The target was the flagellar assembly factor FliW from an unclassified Ruminococcus.

Target sequence: MIIKTRDFGEIEIDEKEIVTFKCPVLGFDEFTKYVVLIDESIGENFGWLQSTEESELCFTLANPKLIGDDYKPIINKDFLNAVGGSYDEMWLVAVINEDVSNSKVNLKSPIIINTKEKLGAQAISESPLPVRYQLFSGKESE

Starting nanobody, numbered sequentially along the chain: QVQLVESGGGLVQAGGSLRLSCAASGSSYRIAIAGWYRQAPGKQRELVAAIAFGTKTSYADSVKGRFTLSRDNAKNTVYLQMNSLKPEDTAVYYCNVNIDGNYWGQGTQVTVSS

Predicted starting complex, target first:
Amino acid sequence: MIIKTRDFGEIEIDEKEIVTFKCPVLGFDEFTKYVVLIDESIGENFGWLQSTEESELCFTLANPKLIGDDYKPIINKDFLNAVGGSYDEMWLVAVINEDVSNSKVNLKSPIIINTKEKLGAQAISESPLPVRYQLFSGKESE
Amino acid sequence: QVQLVESGGGLVQAGGSLRLSCAASGSSYRIAIAGWYRQAPGKQRELVAAIAFGTKTSYADSVKGRFTLSRDNAKNTVYLQMNSLKPEDTAVYYCNVNIDGNYWGQGTQVTVSS
Repeated sequence: MIIKTRDFGEIEIDEKEIVTFKCPVLGFDEFTKYVVLIDESIGENFGWLQSTEESELCFTLANPKLIGDDYKPIINKDFLNAVGGSYDEMWLVAVINEDVSNSKVNLKSPIIINTKEKLGAQAISESPLPVRYQLFSGKESE
Repeated sequence: QVQLVESGGGLVQAGGSLRLSCAASGSSYRIAIAGWYRQAPGKQRELVAAIAFGTKTSYADSVKGRFTLSRDNAKNTVYLQMNSLKPEDTAVYYCNVNIDGNYWGQGTQVTVSS
């Protein structure tokens, strides 16, 4: 199918790749259908969660490994059940600011996806993690 | 294996210029995000310039208008052009890039004499 997007123009997507969010992205409860877009030239550490329902709704995604191996959010059973009992992808929502140095990543509320069932959720971790983590922090911790 | 090669540091008089480069090799992926950081002795490392997803750039207030971050996708290299250098710009400069992981350069010394 062809969808219109603000940032990528018209794109063709496979309807089988549409992810249904049973626990919506926070603040966007009315939109439940998304596709994950990858730019192969930069690999899979960044992506975009593009709504198939609203052309202007798109979230930048960052791979949790960018934070480090110590990032281990606690995801409770309600969120696991929302994606069919397990997940095989996790993404962090990033806000890339016009002043790039102010860009933030939400460590508290990761996105989990079961790619076999095409179910998604924005979980809320029970861990004391920041919602507005500095993307360009300068920390030496890897 | 990704390897970063930093170059372009050295000793320069106040008011002079240097161009730092940070070249990535060992991956077919282009740099998605990058930052130049600096650390003076006894101080915390600070972000000097950052670039994300092609053309979005920003600079620390202390270097805005004097430093310019750019990149060459064909060479998978980021540059920091440093003009009108001041003694307070003296530091070790590090590039940090994201390709298929997060990588730090070894650091290059910049010394600005008065």

All structures and binding outcomes described here were computed, and none was measured.

## Variant 1: I51P/I99L

The first variant changed I51 in the binder's CDR2, which grazed target V100 and F136, and I99 in CDR3, which grazed target I42 and N45. Predicted affinity fell sharply below that of the starting design, and no reliable complex emerged. Proline may have disrupted the strand leading into CDR2, although the two changes were not separated.

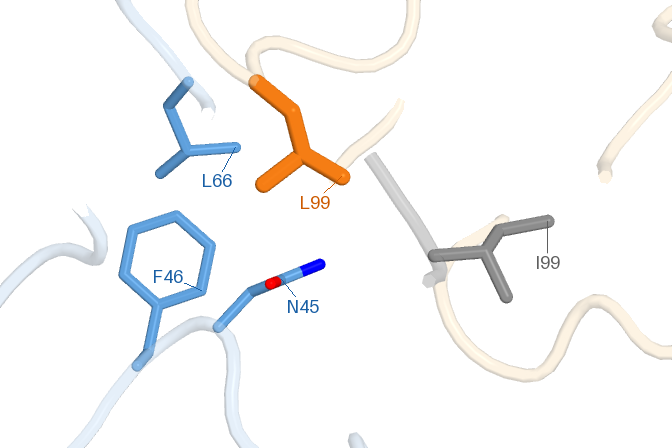
I99L overlaid on the earlier pose near target N45, F46 and L66, with the old side chain gray, the new one orange and target residues blue. Dashes in these pictures mark polar contacts in a single prediction; a bond that most other predictions lack is treated as absent in the text.

## Variant 2: S58D/G101E

In CDR2, S58 hydrogen-bonded to target D99 and the backbone of S101 and lay against V100, while G101 in CDR3 only brushed target N45. Making both acidic lowered predicted affinity, and the binder could not be placed with confidence. Repulsion from target D99 was one plausible cause.

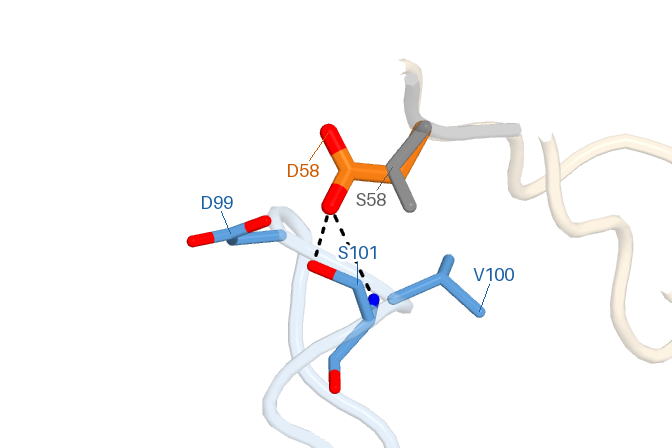
S58D beside target D99, V100 and S101.

## Variant 3: S28D/A52I/N98H

This variant altered all three loops: S28 had skimmed target S41, A52 had rested on target V100, and N98 on target F46. Predicted affinity rose, and the variant became the running best.

In a shifted pose, I52 reached target F46, I96, V100 and F136, while H98 lay against target L66 and hydrogen-bonded to its backbone. D28 had no stable partner, and binder R30 lost its salt bridge to target D39 and its backbone bond to S41. Isoleucine probably filled the hydrophobic patch better than alanine, but no single change could be credited.

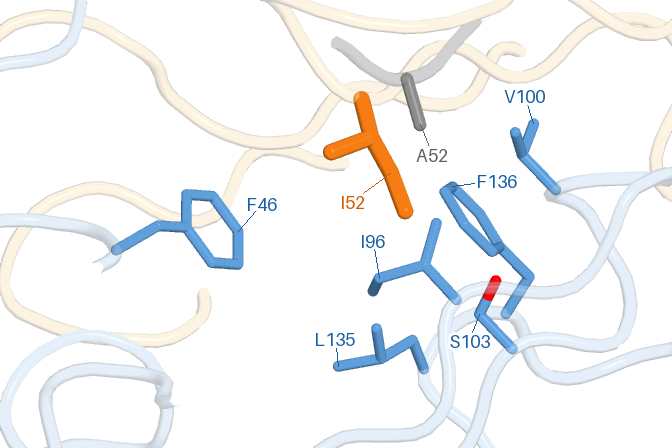
A52I among target F46, I96, V100 and F136.

## Variant 4: T55K

T55 in CDR2, only marginally in contact with target I96 and V100, was replaced by lysine. The change raised predicted affinity and was carried forward. K55 leaned on target I96, and nearby binder A50 and S58 gained contacts along the target's D99–S101 stretch. Either adding lysine or removing the branched threonine may have helped CDR2 settle.

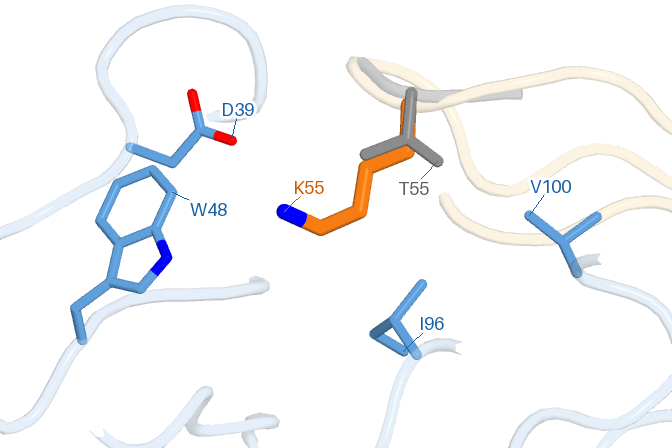
T55K with target D39, W48, I96 and V100.

## Variant 5: S58Y/D100S

Binder S58 now hydrogen-bonded to target D99 and the V100 backbone, and D100 in CDR3 lightly touched target K65 and G68. With tyrosine and serine in their places, predicted affinity fell. Y58 rested on target S101 without either hydrogen bond, while S100 stayed peripheral. The bulky ring, the lost charge or both could have been responsible.

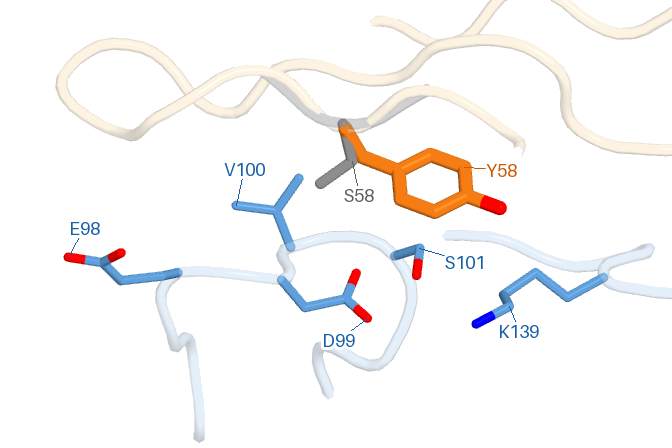
S58Y near target D99, V100 and S101.

## Variant 6: D100A

Binder D100, at the fringe of target K65 and G68, was next changed alone. Predicted affinity dropped. Although A100 made closer contact with K65, it lacked a negative charge, suggesting that aspartate had offered a useful attraction to that lysine even without a salt bridge.

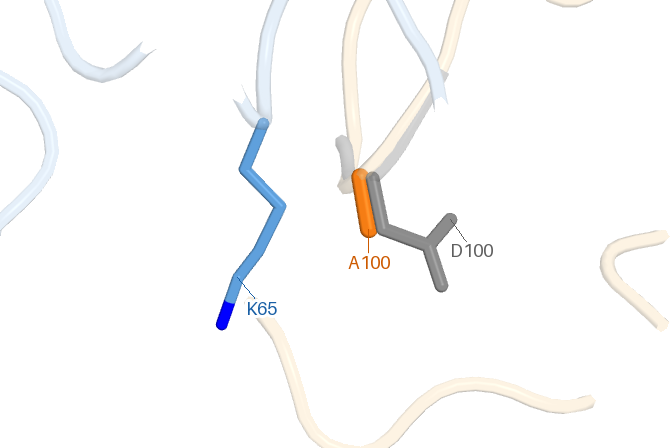
D100A next to target K65.

## Variant 7: A34S/D100E

Here A34 in CDR1, which brushed target F136, became serine, and binder D100, near target K65 and G68, became glutamate. There was a large fall in predicted affinity, with no dependable pose. Since the charge was preserved, the longer acid or the new hydroxyl near an aromatic ring may have fitted poorly.

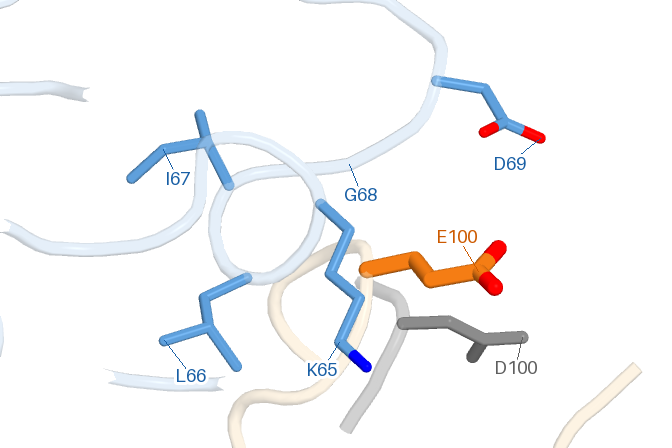
D100E overlaid on the earlier pose, near target K65, G68 and D69.

## Variant 8: Y29D/I51M

Y29 in CDR1 had been lying against target K65, while binder I51 had little contact with target V100 and F136. Predicted affinity rose when both were changed, giving a new running best. D29 formed a salt bridge with K65, despite sitting near the like charge of target E44, and M51 remained marginal. The ion pair seemed the likelier explanation, though it was not tested alone.

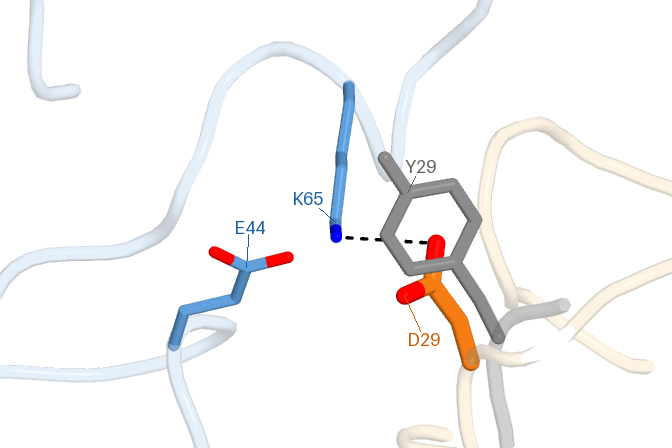
Y29D with target E44 and K65.

## Variant 9: I99S

Serine replaced binder I99, which made only glancing contact with target N45, K65 and L66. Predicted affinity fell steeply, and the binding mode became uncertain. Such slight contacts did not explain the loss; isoleucine may instead have supported the shape of CDR3.

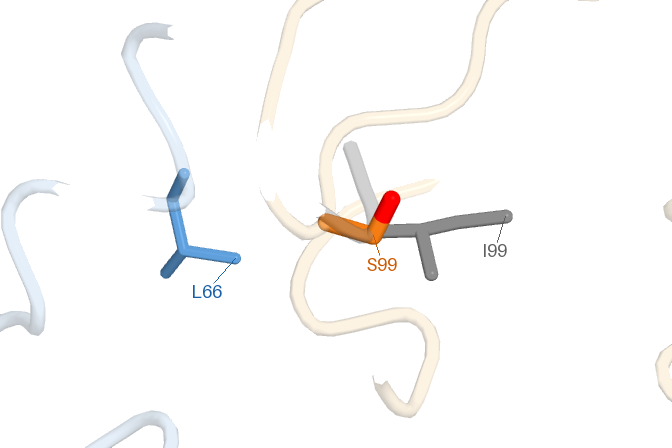
I99S overlaid on the earlier pose, beside target L66.

## Variant 10: A50F

A50 in CDR2 sat against target S101 and F136. Enlarging it to phenylalanine sent predicted affinity far below the running best. No convincing complex was found, probably because a space suited to a methyl group could not hold a ring.

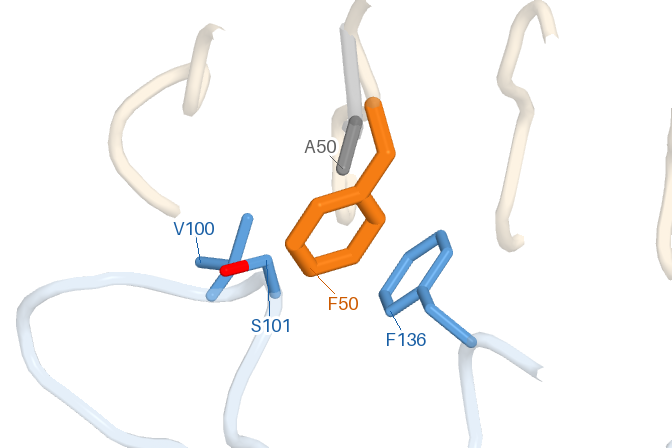
A50F overlaid on the earlier pose, with target V100, S101 and F136.

## Variant 11: K55A/S58A

Two CDR2 side chains were trimmed: K55, which lay across target I96 and V100, and S58, which hydrogen-bonded to target D99. Predicted affinity was essentially unchanged, and the running best was retained.

Neither alanine engaged the target appreciably, but binder F53 gained contacts with target F46 and I96, and binder K56 with target V100. These may have compensated, so neither the lysine nor the serine hydrogen bond appeared indispensable.

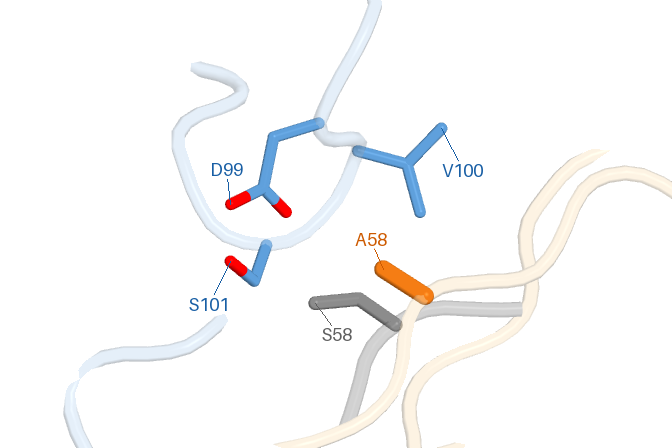
S58A beside target D99, V100 and S101.

## Variant 12: I52R

Binder I52, nestled among target F46, I96, V100 and F136, was exchanged for arginine. The fall in predicted affinity was large, and no trustworthy pose remained. Burying a long, charged side chain among these nonpolar residues was presumably too costly.

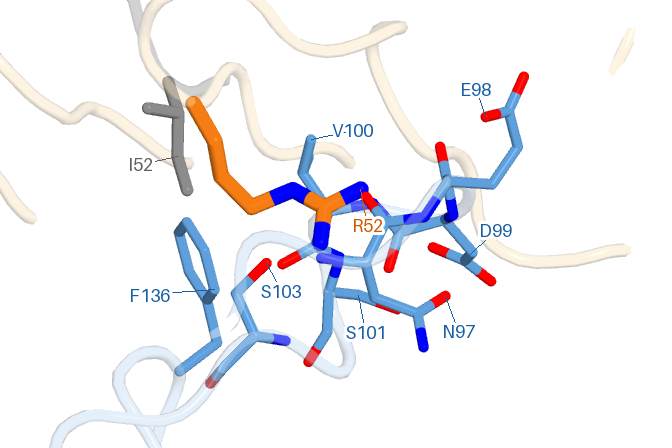
I52R overlaid on the earlier pose, near target D99, V100 and F136.

## Variant 13: K56T/H98L

K56 in CDR2 skirted target E98 and V100, whereas H98 in CDR3 held target L66 through packing and a hydrogen bond to its backbone. Changing both lowered predicted affinity greatly. The binder adopted a different pose, with L98 against target F46, V100 and F136 and T56 lacking any lasting contact. Leucine could not keep the hydrogen bond and may have drawn CDR3 toward the hydrophobic patch, although K56T could also have contributed.

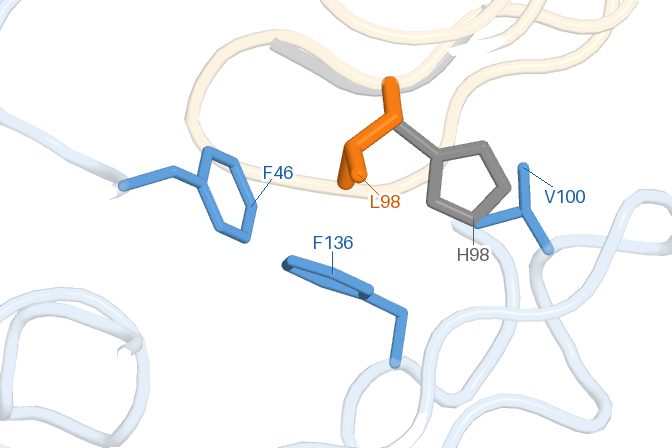
H98L with target F46, V100 and F136, the old binder overlaid on the new pose.

## Variant 14: S58L

Binder S58, the hydrogen-bond partner of target D99, was changed to leucine. Predicted affinity fell heavily, leaving no reliable placement. Because alanine had been tolerated in variant 11, crowding was a likelier cause than the missing bond, consistent with the losses in variants carrying aspartate or tyrosine here.

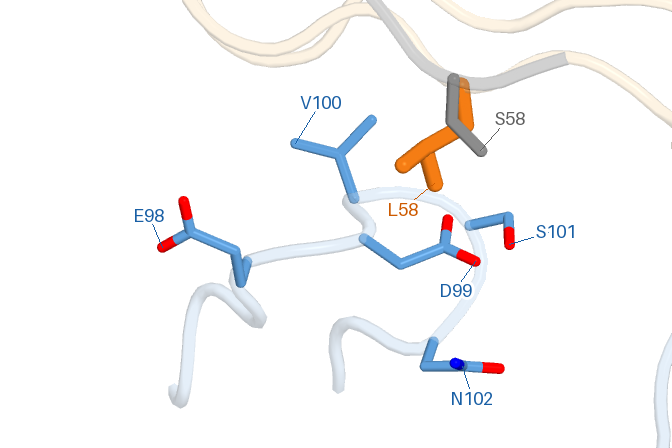
S58L overlaid on the earlier pose, near target D99, V100 and S101.

## Variant 15: F53V

F53 in CDR2, which rested on target I42, was reduced to valine. Predicted affinity rose, and the change was kept. V53 touched both I42 and F46 of the target, suggesting that a compact hydrophobic group fitted this edge of the patch better than a ring.

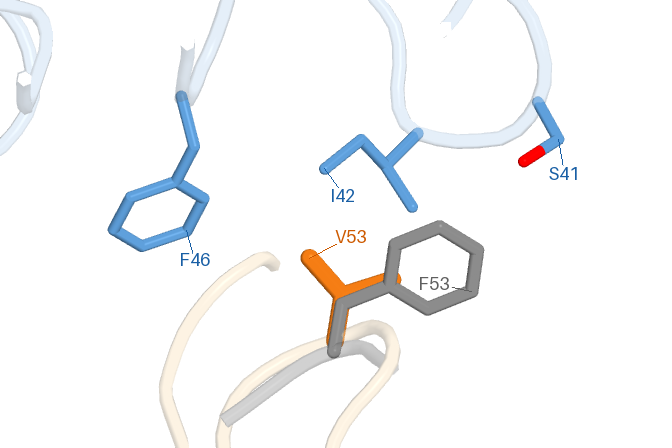
F53V with target S41, I42 and F46.

## Variant 16: K56G

Glycine replaced binder K56, which only grazed target V100. Predicted affinity stayed about level, and the change was not adopted. G56 remained marginal, while neighbouring contacts were traded: target F46, for example, met binder K55 instead of V53. The side chain at 56 seemed to contribute little.

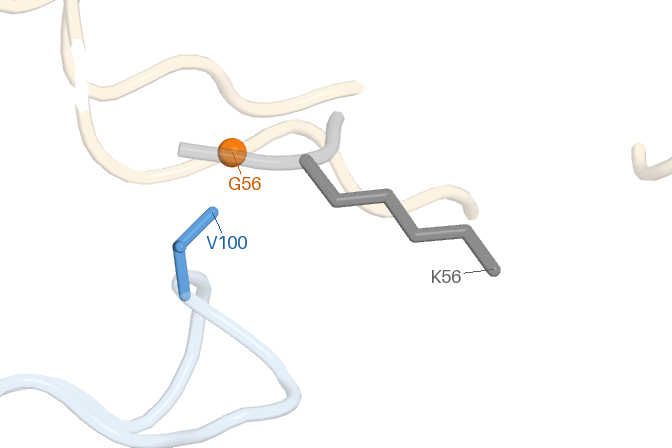
K56G near target V100.

## What the predictions favored

The best design overall was variant 15, which carried S28D/Y29D/I51M/A52I/F53V/T55K/N98H. Its interface was modelled with confidence, and its predicted affinity was far above that of the start.

Final sequence: QVQLVESGGGLVQAGGSLRLSCAASGSDDRIAIAGWYRQAPGKQRELVAAMIVGKKTSYADSVKGRFTLSRDNAKNTVYLQMNSLKPEDTAVYYCNVHIDGNYWGQGTQVTVSS

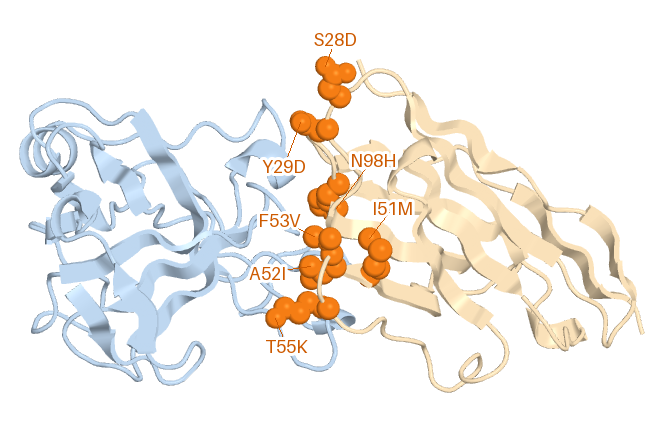
The final complex, with the target pale blue, the binder pale orange and side chains that differ from the start as orange spheres.

The predictions favored closely fitted nonpolar cover for the target patch formed by I42, F46, I96, V100 and F136. Binder I52 lay at its centre, with a compact V53 at the edge and a small A50 against F136. Binder I33, Y37 and L47 also contacted F136 but were never varied.

Polar contacts surrounded this core. Binder D29 paired with target K65, binder H98 bonded to the backbone of target L66, and binder G101 made a backbone bond with K65. Within CDR3, the predictions also favored keeping I99 and D100, despite their sparse contacts. Binder position 58 suited a small residue, 55 did better with lysine than threonine but tolerated alanine alongside S58A, and 56 accepted glycine.

The clearest things to avoid in the binder were bulk at 50 or 58, arginine at 52, serine at 99 and removal of the acid at 100. Proline at 51 and leucine at 98 were also suspect, although each was seen only alongside another change.